The target was an HTH hxlR-type domain-containing protein from the Terrabacteria group, possibly a single domain of a larger protein. Its binding site lay toward the C-terminus, where strand residues sit beside loops rich in proline and glycine.

The target sequence: MLRRTYEQEHCSIAASLEILGDRWTLLILREACRGATRFADFQSRLGLARTVLSERLSRLTADGLFDRRRYQDQPERFEYVLTQQGRDVWPILNALMVWGDRHVMAGNPPYLILHRDCGGHIDDRRRCEACGREVDVTDVRRVPGPGAPVPPAAG

The starting design, a helical minibinder of 67 residues: NLPKLNKLQRETLLEAMKQNAKWIIFLSKKIADKKSKGEKVDPDDESLLKFTKKSLSKMMIKLKENQ

Predicted complex (target, then binder):
């Protein structure tokens, strides 16, 4: 295990980074928020080596962000379902996306987050710009934004 | 009062503007085709077109202010 420099800081952000402070961890949680539950889903979406993904999912399960459920007995097959603790990471992912869209993507987001009920765009405070409601991960859907590849012309 | 863009930042902005323009052309054509056939336009396409036009307008202002 790498030396932990955060344990002596008495800081909630530092303590959180012991769980979330790996690049692949946040990307795994992103895909779970997008509906990935099975190992093959995560693997195909992220392109991680099987052993790396297995280790990360096991660690996140032990830390309480996933519930590992058997959905088939013969052969045994498992899925990883976000717990409430896991779903509570979505506001963090949303804030990171907004920051990245602004500062890394030059204001050209690859995806837009829409309110599922009314189709309004979600602002940087997780409010729907059309109806004003605060939204959670289950209230939104993702669509391509102008930073995504344009589909081929039909003719 | 805004900081000037360096060469890399300017090139990144220009590429983003080109991408936005491609989206505008694609969506405008898709929406026009639906209307010409009397078909219902996808609200997501209209929303993305509106967003992308606004985004391109902001990028044009940023480029002009940093010439």
């Amino acid at each position: 295990m790498l030396r932990r420099t955060y344990e002596q800081e008495h800081c909630s952000i530092a303590a959180s980074l012991e769980i979330l402070g790996d690049r692949w961890t946040l990307l795994i949680l992103r895909e779970a928020c997008r509906g990935a539950t099975r190992f093959a889903d995560f693997q195909s979406r992220l392109g991680l080596a099987r052993t790396v993904l297995s280790e990360r999912l096991s660690r996140l399960t032990a830390d309480g962000l996933f519930d590992r459920r058997r959905y088939q007995d013969q052969p045994e097959r498992f899925e990883y379902v976000l717990t409430q603790q896991g779903r509570d990471v979505w506001p963090i992912l949303n804030a990171l996306m907004v920051w990245g869209d602004r500062h890394v993507m030059a204001g050209n987001p690859p995806y837009l987050i829409l309110h599922r009920d009314c189709g309004g765009h979600i602002d940087d405070r997780r409010r729907c710009e059309a109806c004003g409601r605060e939204v959670d991960v289950t209230d939104v859907r993702r669509v391509p934004g102008p930073g995504a590849p344009v589909p081929p012309a039909a003719g | 009062n805004l900081p000037k863009l360096n060469k890399l930042q300017r090139e990144t902005l220009l590429e983003a503007m080109k991408q936005n323009a491609k989206w505008i052309i694609f969506l405008s054509k898709k929406i026009a085709d639906k209307k010409s056939k009397g078909e219902k336009v996808d609200p997501d396409d209209e929303s993305l077109l509106k967003f992308t036009k606004k985004s391109l307008s902001k990028m044009m202002i940023k480029l002009k202010e940093n010439q």

Nobody measured binding here, and every structure and effect described came from a predictive model. The binder's first helix faced the target's Asn108 and the stretch from Pro144 to Pro151, while its second reached Pro109, Leu112, His121 and Arg141. Each candidate was made from, and compared with, the best design up to that point, called the parent.

The first candidate, F51Y, was expected to leave affinity about the same. The binder's Phe51, in the second helix, rested against the target's Pro109, Leu112, His121 and Pro146. Tyrosine kept the ring and all four partners, and its hydroxyl brought no evident benefit. The parent stayed.

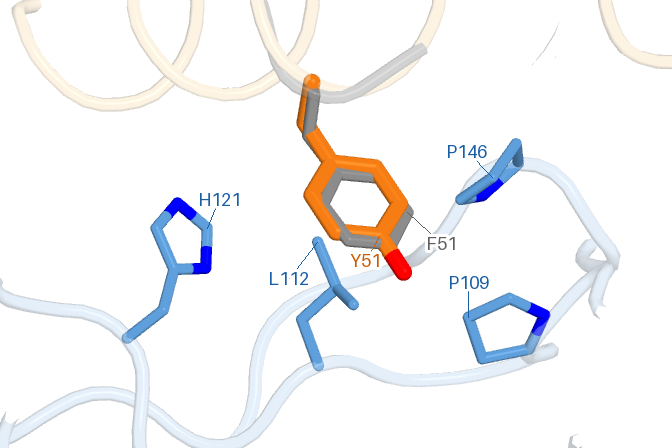
F51Y beside the target's Pro109, Leu112, His121 and Pro146, with the old side chain in gray, the new one in orange and target residues in blue. Each close-up shows one of several predicted models, with close polar atoms joined by dashes; the discussion ignores those that don't recur across predictions.

With F51S, the expectation was reduced affinity. The model could no longer place the binder reliably. Serine is small and polar, and probably left uncovered the largely nonpolar patch that the ring had occupied.

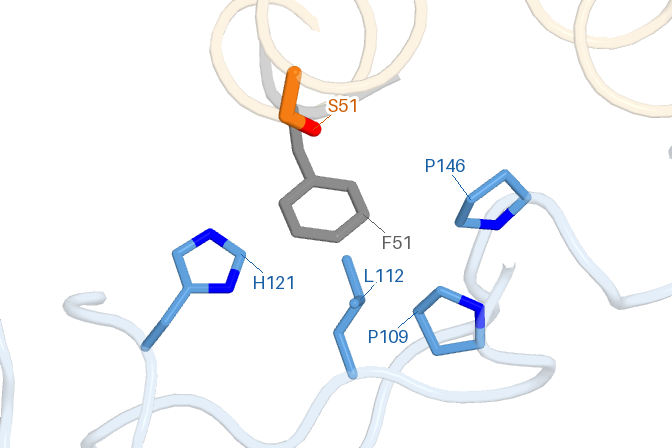
F51S with the target's Pro109, Leu112, His121 and Pro146.

Next door, T52L was also expected to reduce affinity. The binder's Thr52 only grazed the target's Pro146, and with leucine the binding mode became uncertain. A larger side chain may have crowded the loop, though so faint a contact explained little.

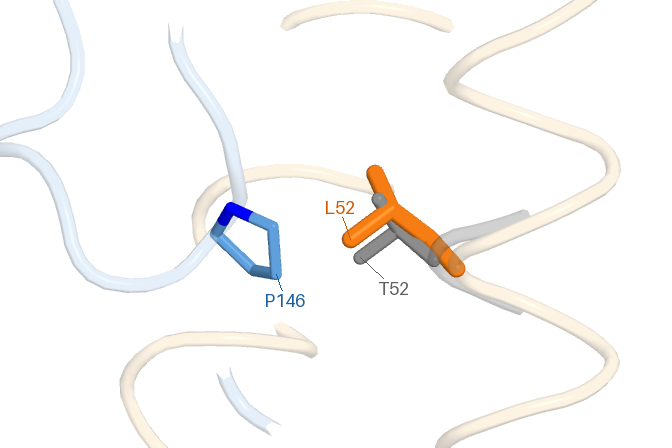
T52L next to the target's Pro146.

In the first helix, W23F was expected to reduce affinity sharply. The binder's Trp23 lay against the target's Pro144, Pro146, Ala148, Pro149, Val150 and Pro151, and hydrogen-bonded to the backbone at Pro146 and Ala148. Phenylalanine gave no dependable complex. It has a smaller ring system and lacks the indole NH, so it probably sacrificed both surface coverage and hydrogen bonding.

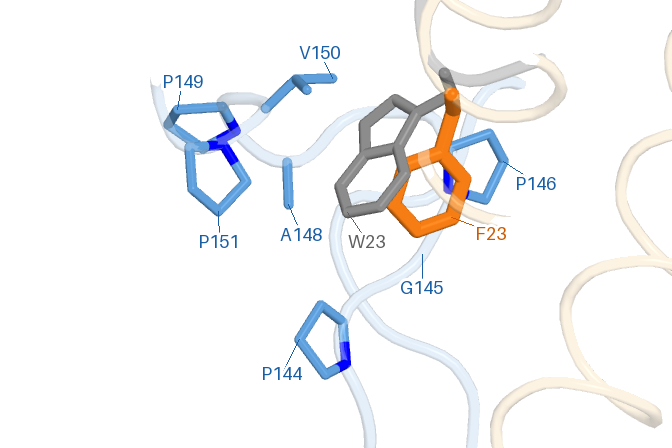
W23F along the target's loop region from Pro144 to Pro151.

A large drop in expected affinity followed F51D. No trustworthy arrangement of the two chains emerged. Aspartate removed the ring, as serine had, and also brought a charge to the target's prolines and Leu112. The cost of stripping water from that charge may explain why it fared worse than serine.

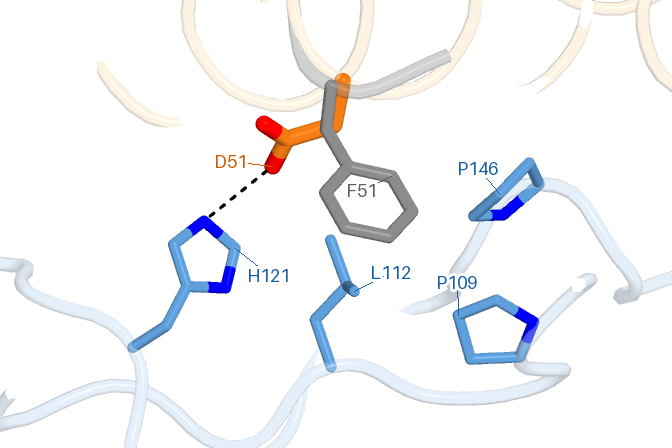
F51D among the target's Pro109, Leu112, His121 and Pro146.

The next candidate combined K22M, F26V and F51I, and was expected to reduce affinity greatly. In the parent, the binder's Lys22 brushed the target's Val150, Phe26 leaned on Val150 and Pro151, and Phe51 covered its usual patch. The candidate's placement was unresolved. Trading two flat rings for smaller, branched side chains plausibly spoiled the packing, but no single substitution could be blamed.

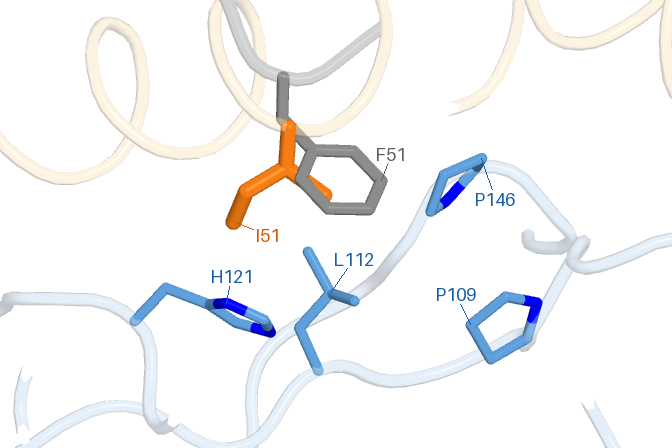
F51I with the target's Pro109, Leu112, His121 and Pro146.

Together, W23L, D44Q and L48Y were expected to cut affinity steeply. Again the model found no convincing complex. The binder gave up its indole, lost the charge with which Asp44 formed a salt bridge to the target's Arg141, and gained a bulky ring where Leu48 had met the target's Gly145. Losing tryptophan may have been enough, judging from W23F, but the three effects were not separated.

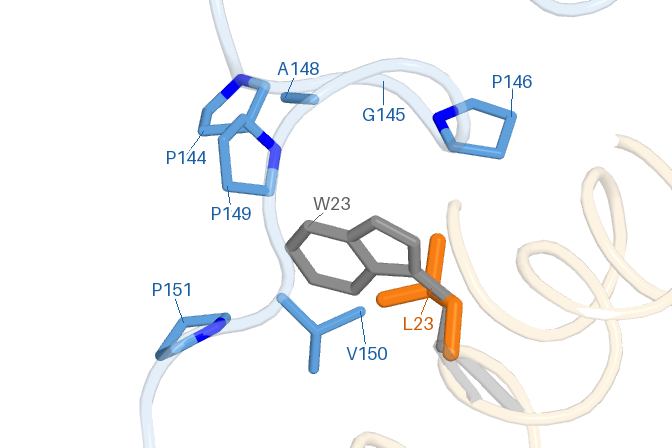
W23L, with the candidate laid onto the parent's pose, beside the target's Pro144 to Pro151.

S55N, in the second helix, was expected to enhance affinity. The binder's Ser55 had scarcely reached the target's Gly107, whereas asparagine hydrogen-bonded to that residue's backbone. Glycine has no side chain to shield its main chain, and the longer amide apparently bridged a gap that serine could not. This candidate became the parent.

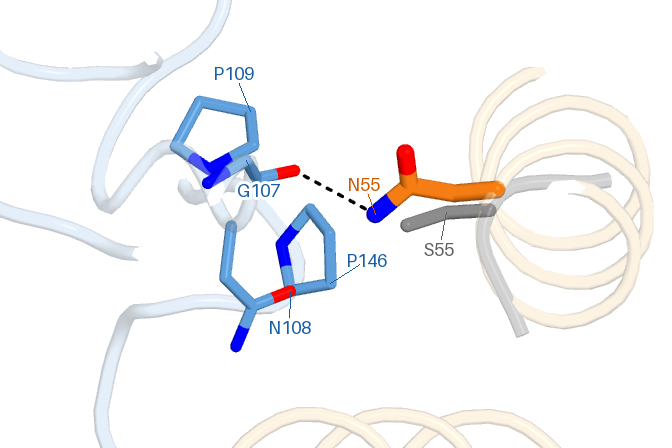
S55N near the target's Gly107, Asn108, Pro109 and Pro146.

On this new parent, F51Y made no appreciable difference to expected affinity. Either ring sat against the target's Pro109, Leu112, His121 and Pro146, suggesting that the nearby Asn55 had not altered what this patch needed. Phenylalanine was retained.

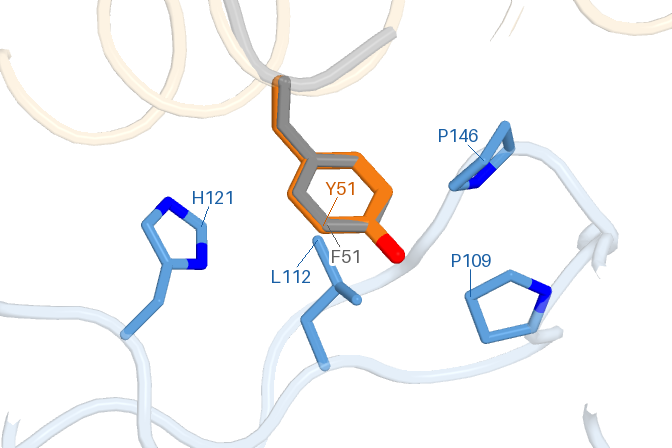
F51Y facing the target's Pro109, Leu112, His121 and Pro146.

Farther along that helix, M59Y was expected to reduce affinity. The binder's Met59 had rested on the target's Asn108. Tyrosine touched Ala106 and Asn108 and hydrogen-bonded to the backbone of Ala106, Gly107 and Asn108, while the binder's Thr52 settled against the target's Pro146. These richer contacts did not explain the loss, a reminder that extra interactions need not make a better design. Methionine stayed.

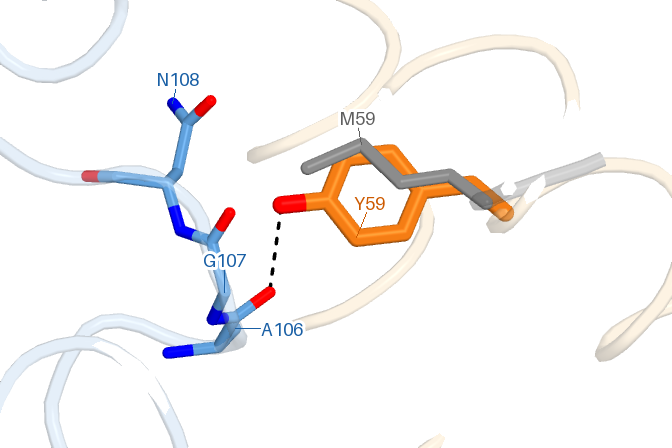
M59Y beside the target's Ala106, Gly107 and Asn108.

Lower affinity was the expectation for Q19I. The binder's Gln19, in the first helix, had hydrogen-bonded to the target backbone at Ala148. Isoleucine has no polar group for that job and only skimmed the target's Asn108 and Pro146. Other contacts shifted too: the binder's Ala16 exchanged packing on Asn108 for a backbone hydrogen bond, and Met59 left Asn108. The binder's Asp44 met the target's Val143, and Ser47 traded its bond to His121 for contact with Leu114. Losing the glutamine's bond was a likely cause, and the substitution was dropped.

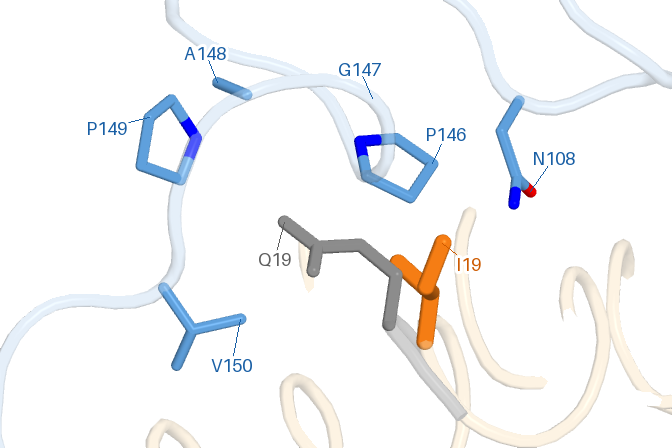
Q19I with the target's Asn108 and Pro146 to Val150.

W23Y was expected to reduce affinity by a wide margin. As with phenylalanine, the binder had no reliable position on the target. Tyrosine can donate a hydrogen bond, but from a different place on a smaller ring. The proline-rich loop therefore seemed to need the particular size and geometry of tryptophan.

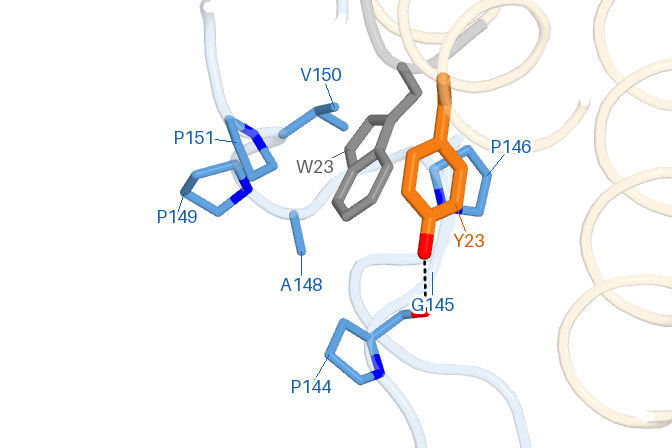
W23Y against the target's Pro144 to Pro151.

For S47T, the model pointed to enhanced affinity. The binder's Ser47 had hydrogen-bonded to the target's His121. Threonine gave up that bond and only lightly touched the target's Leu114 and Gly119, but the neighbouring binder residue Leu48 gained packing against the target's Leu112. The added methyl group may have nudged the helix into a better nonpolar fit. Thr47 joined Asn55 in the parent.

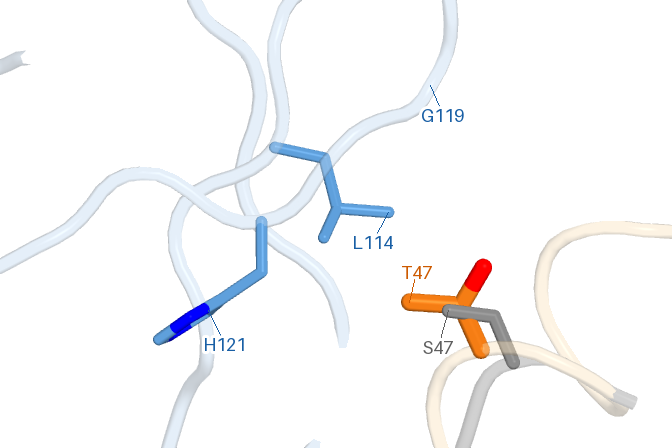
S47T near the target's Leu114, Gly119 and His121.

With both of those in place, F51Y left expected affinity essentially unchanged. The ring again met the target's Pro109, Leu112, His121 and Pro146, consistent with a patch that valued the aromatic face and was indifferent to the hydroxyl. The parent was kept.

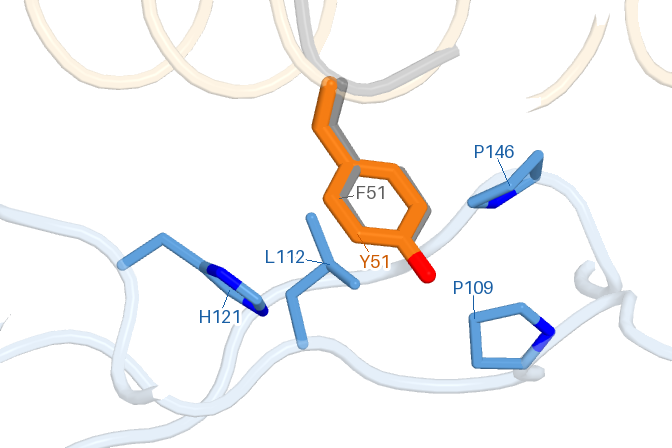
F51Y set against the target's Pro109, Leu112, His121 and Pro146.

The combination of L48V, F51Y and N66R was expected to enhance affinity. The binder's Val48 kept contact with the target's Leu112 but no longer reached Gly145. Tyr51 held the same partners as phenylalanine, and neither asparagine nor arginine at binder position 66 touched the target consistently. Elsewhere on the binder, Thr47 came to rest on the target's His121, and Trp23 picked up Gly145 while losing its bond to Pro146. At the target's Asn108, Ala16 swapped packing for a backbone hydrogen bond and Met59 lost contact. The smaller valine may have let the helices settle differently. F51Y alone had been neutral, but the gain could not be assigned to any one substitution, and all three were carried forward.

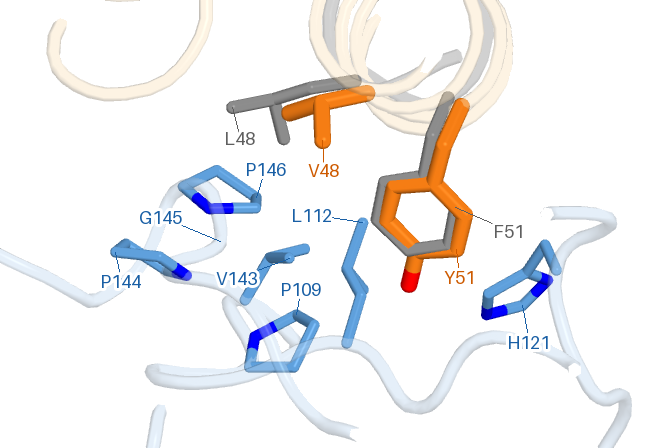
F51Y and L48V with the target's Pro109, Leu112, His121 and Val143 to Pro146.

F26M was expected neither to enhance nor to reduce affinity noticeably. Methionine lay against the target's Val150 and Pro151 just as the binder's Phe26 had, and the binder's Thr52 gained contact with the target's Pro146. A long, flexible nonpolar side chain could apparently stand in for the ring here. Phe26 remained.

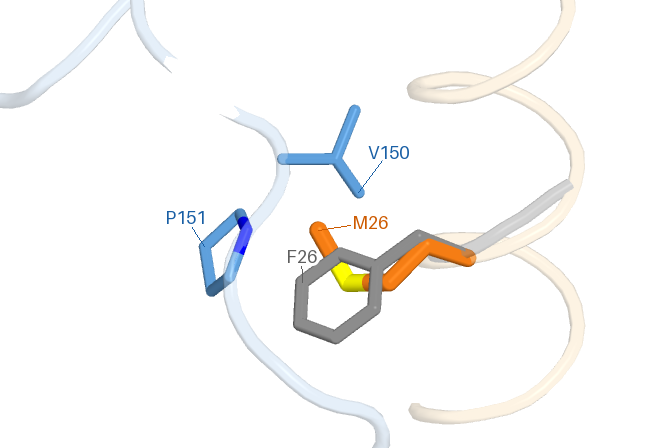
F26M next to the target's Val150 and Pro151.

The best design overall thus carried S47T, L48V, F51Y, S55N and N66R. Its interface was modelled with confidence, and its expected affinity was far above that of the starting design.

Its sequence: NLPKLNKLQRETLLEAMKQNAKWIIFLSKKIADKKSKGEKVDPDDETVLKYTKKNLSKMMIKLKERQ

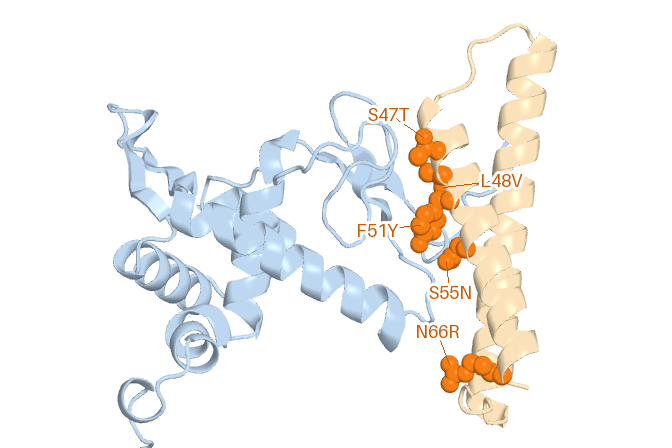
The whole final complex, with the target in pale blue, the binder in pale orange and side chains that differ from the start as orange spheres.

For this target, the predictions favored two aromatic anchors on the binder. One was tryptophan at position 23, spread along the target's Pro144 to Pro151 and bonded to the backbone of Ala148. The other was phenylalanine or tyrosine at position 51, covering the target's Pro109, Leu112, His121 and Pro146. Around them, the model favored side-chain amides that reached exposed backbone: the binder's Gln19 at the target's Pro146 and Ala148, and Asn55 at Gly107, with a further bond to Asn108.

Supporting contacts came from phenylalanine or methionine at binder position 26, threonine at 47 against the target's His121, and an aliphatic residue at 48 against Leu112. The binder's Asn20 bond to Asn108 and Asp44 salt bridge to Arg141 were present in both the starting and final designs, though neither was tested alone. The predictions argued against smaller rings at binder position 23, small polar or acidic residues at 51, isoleucine at 19, and the bulkier leucine at 52 or tyrosine at 59.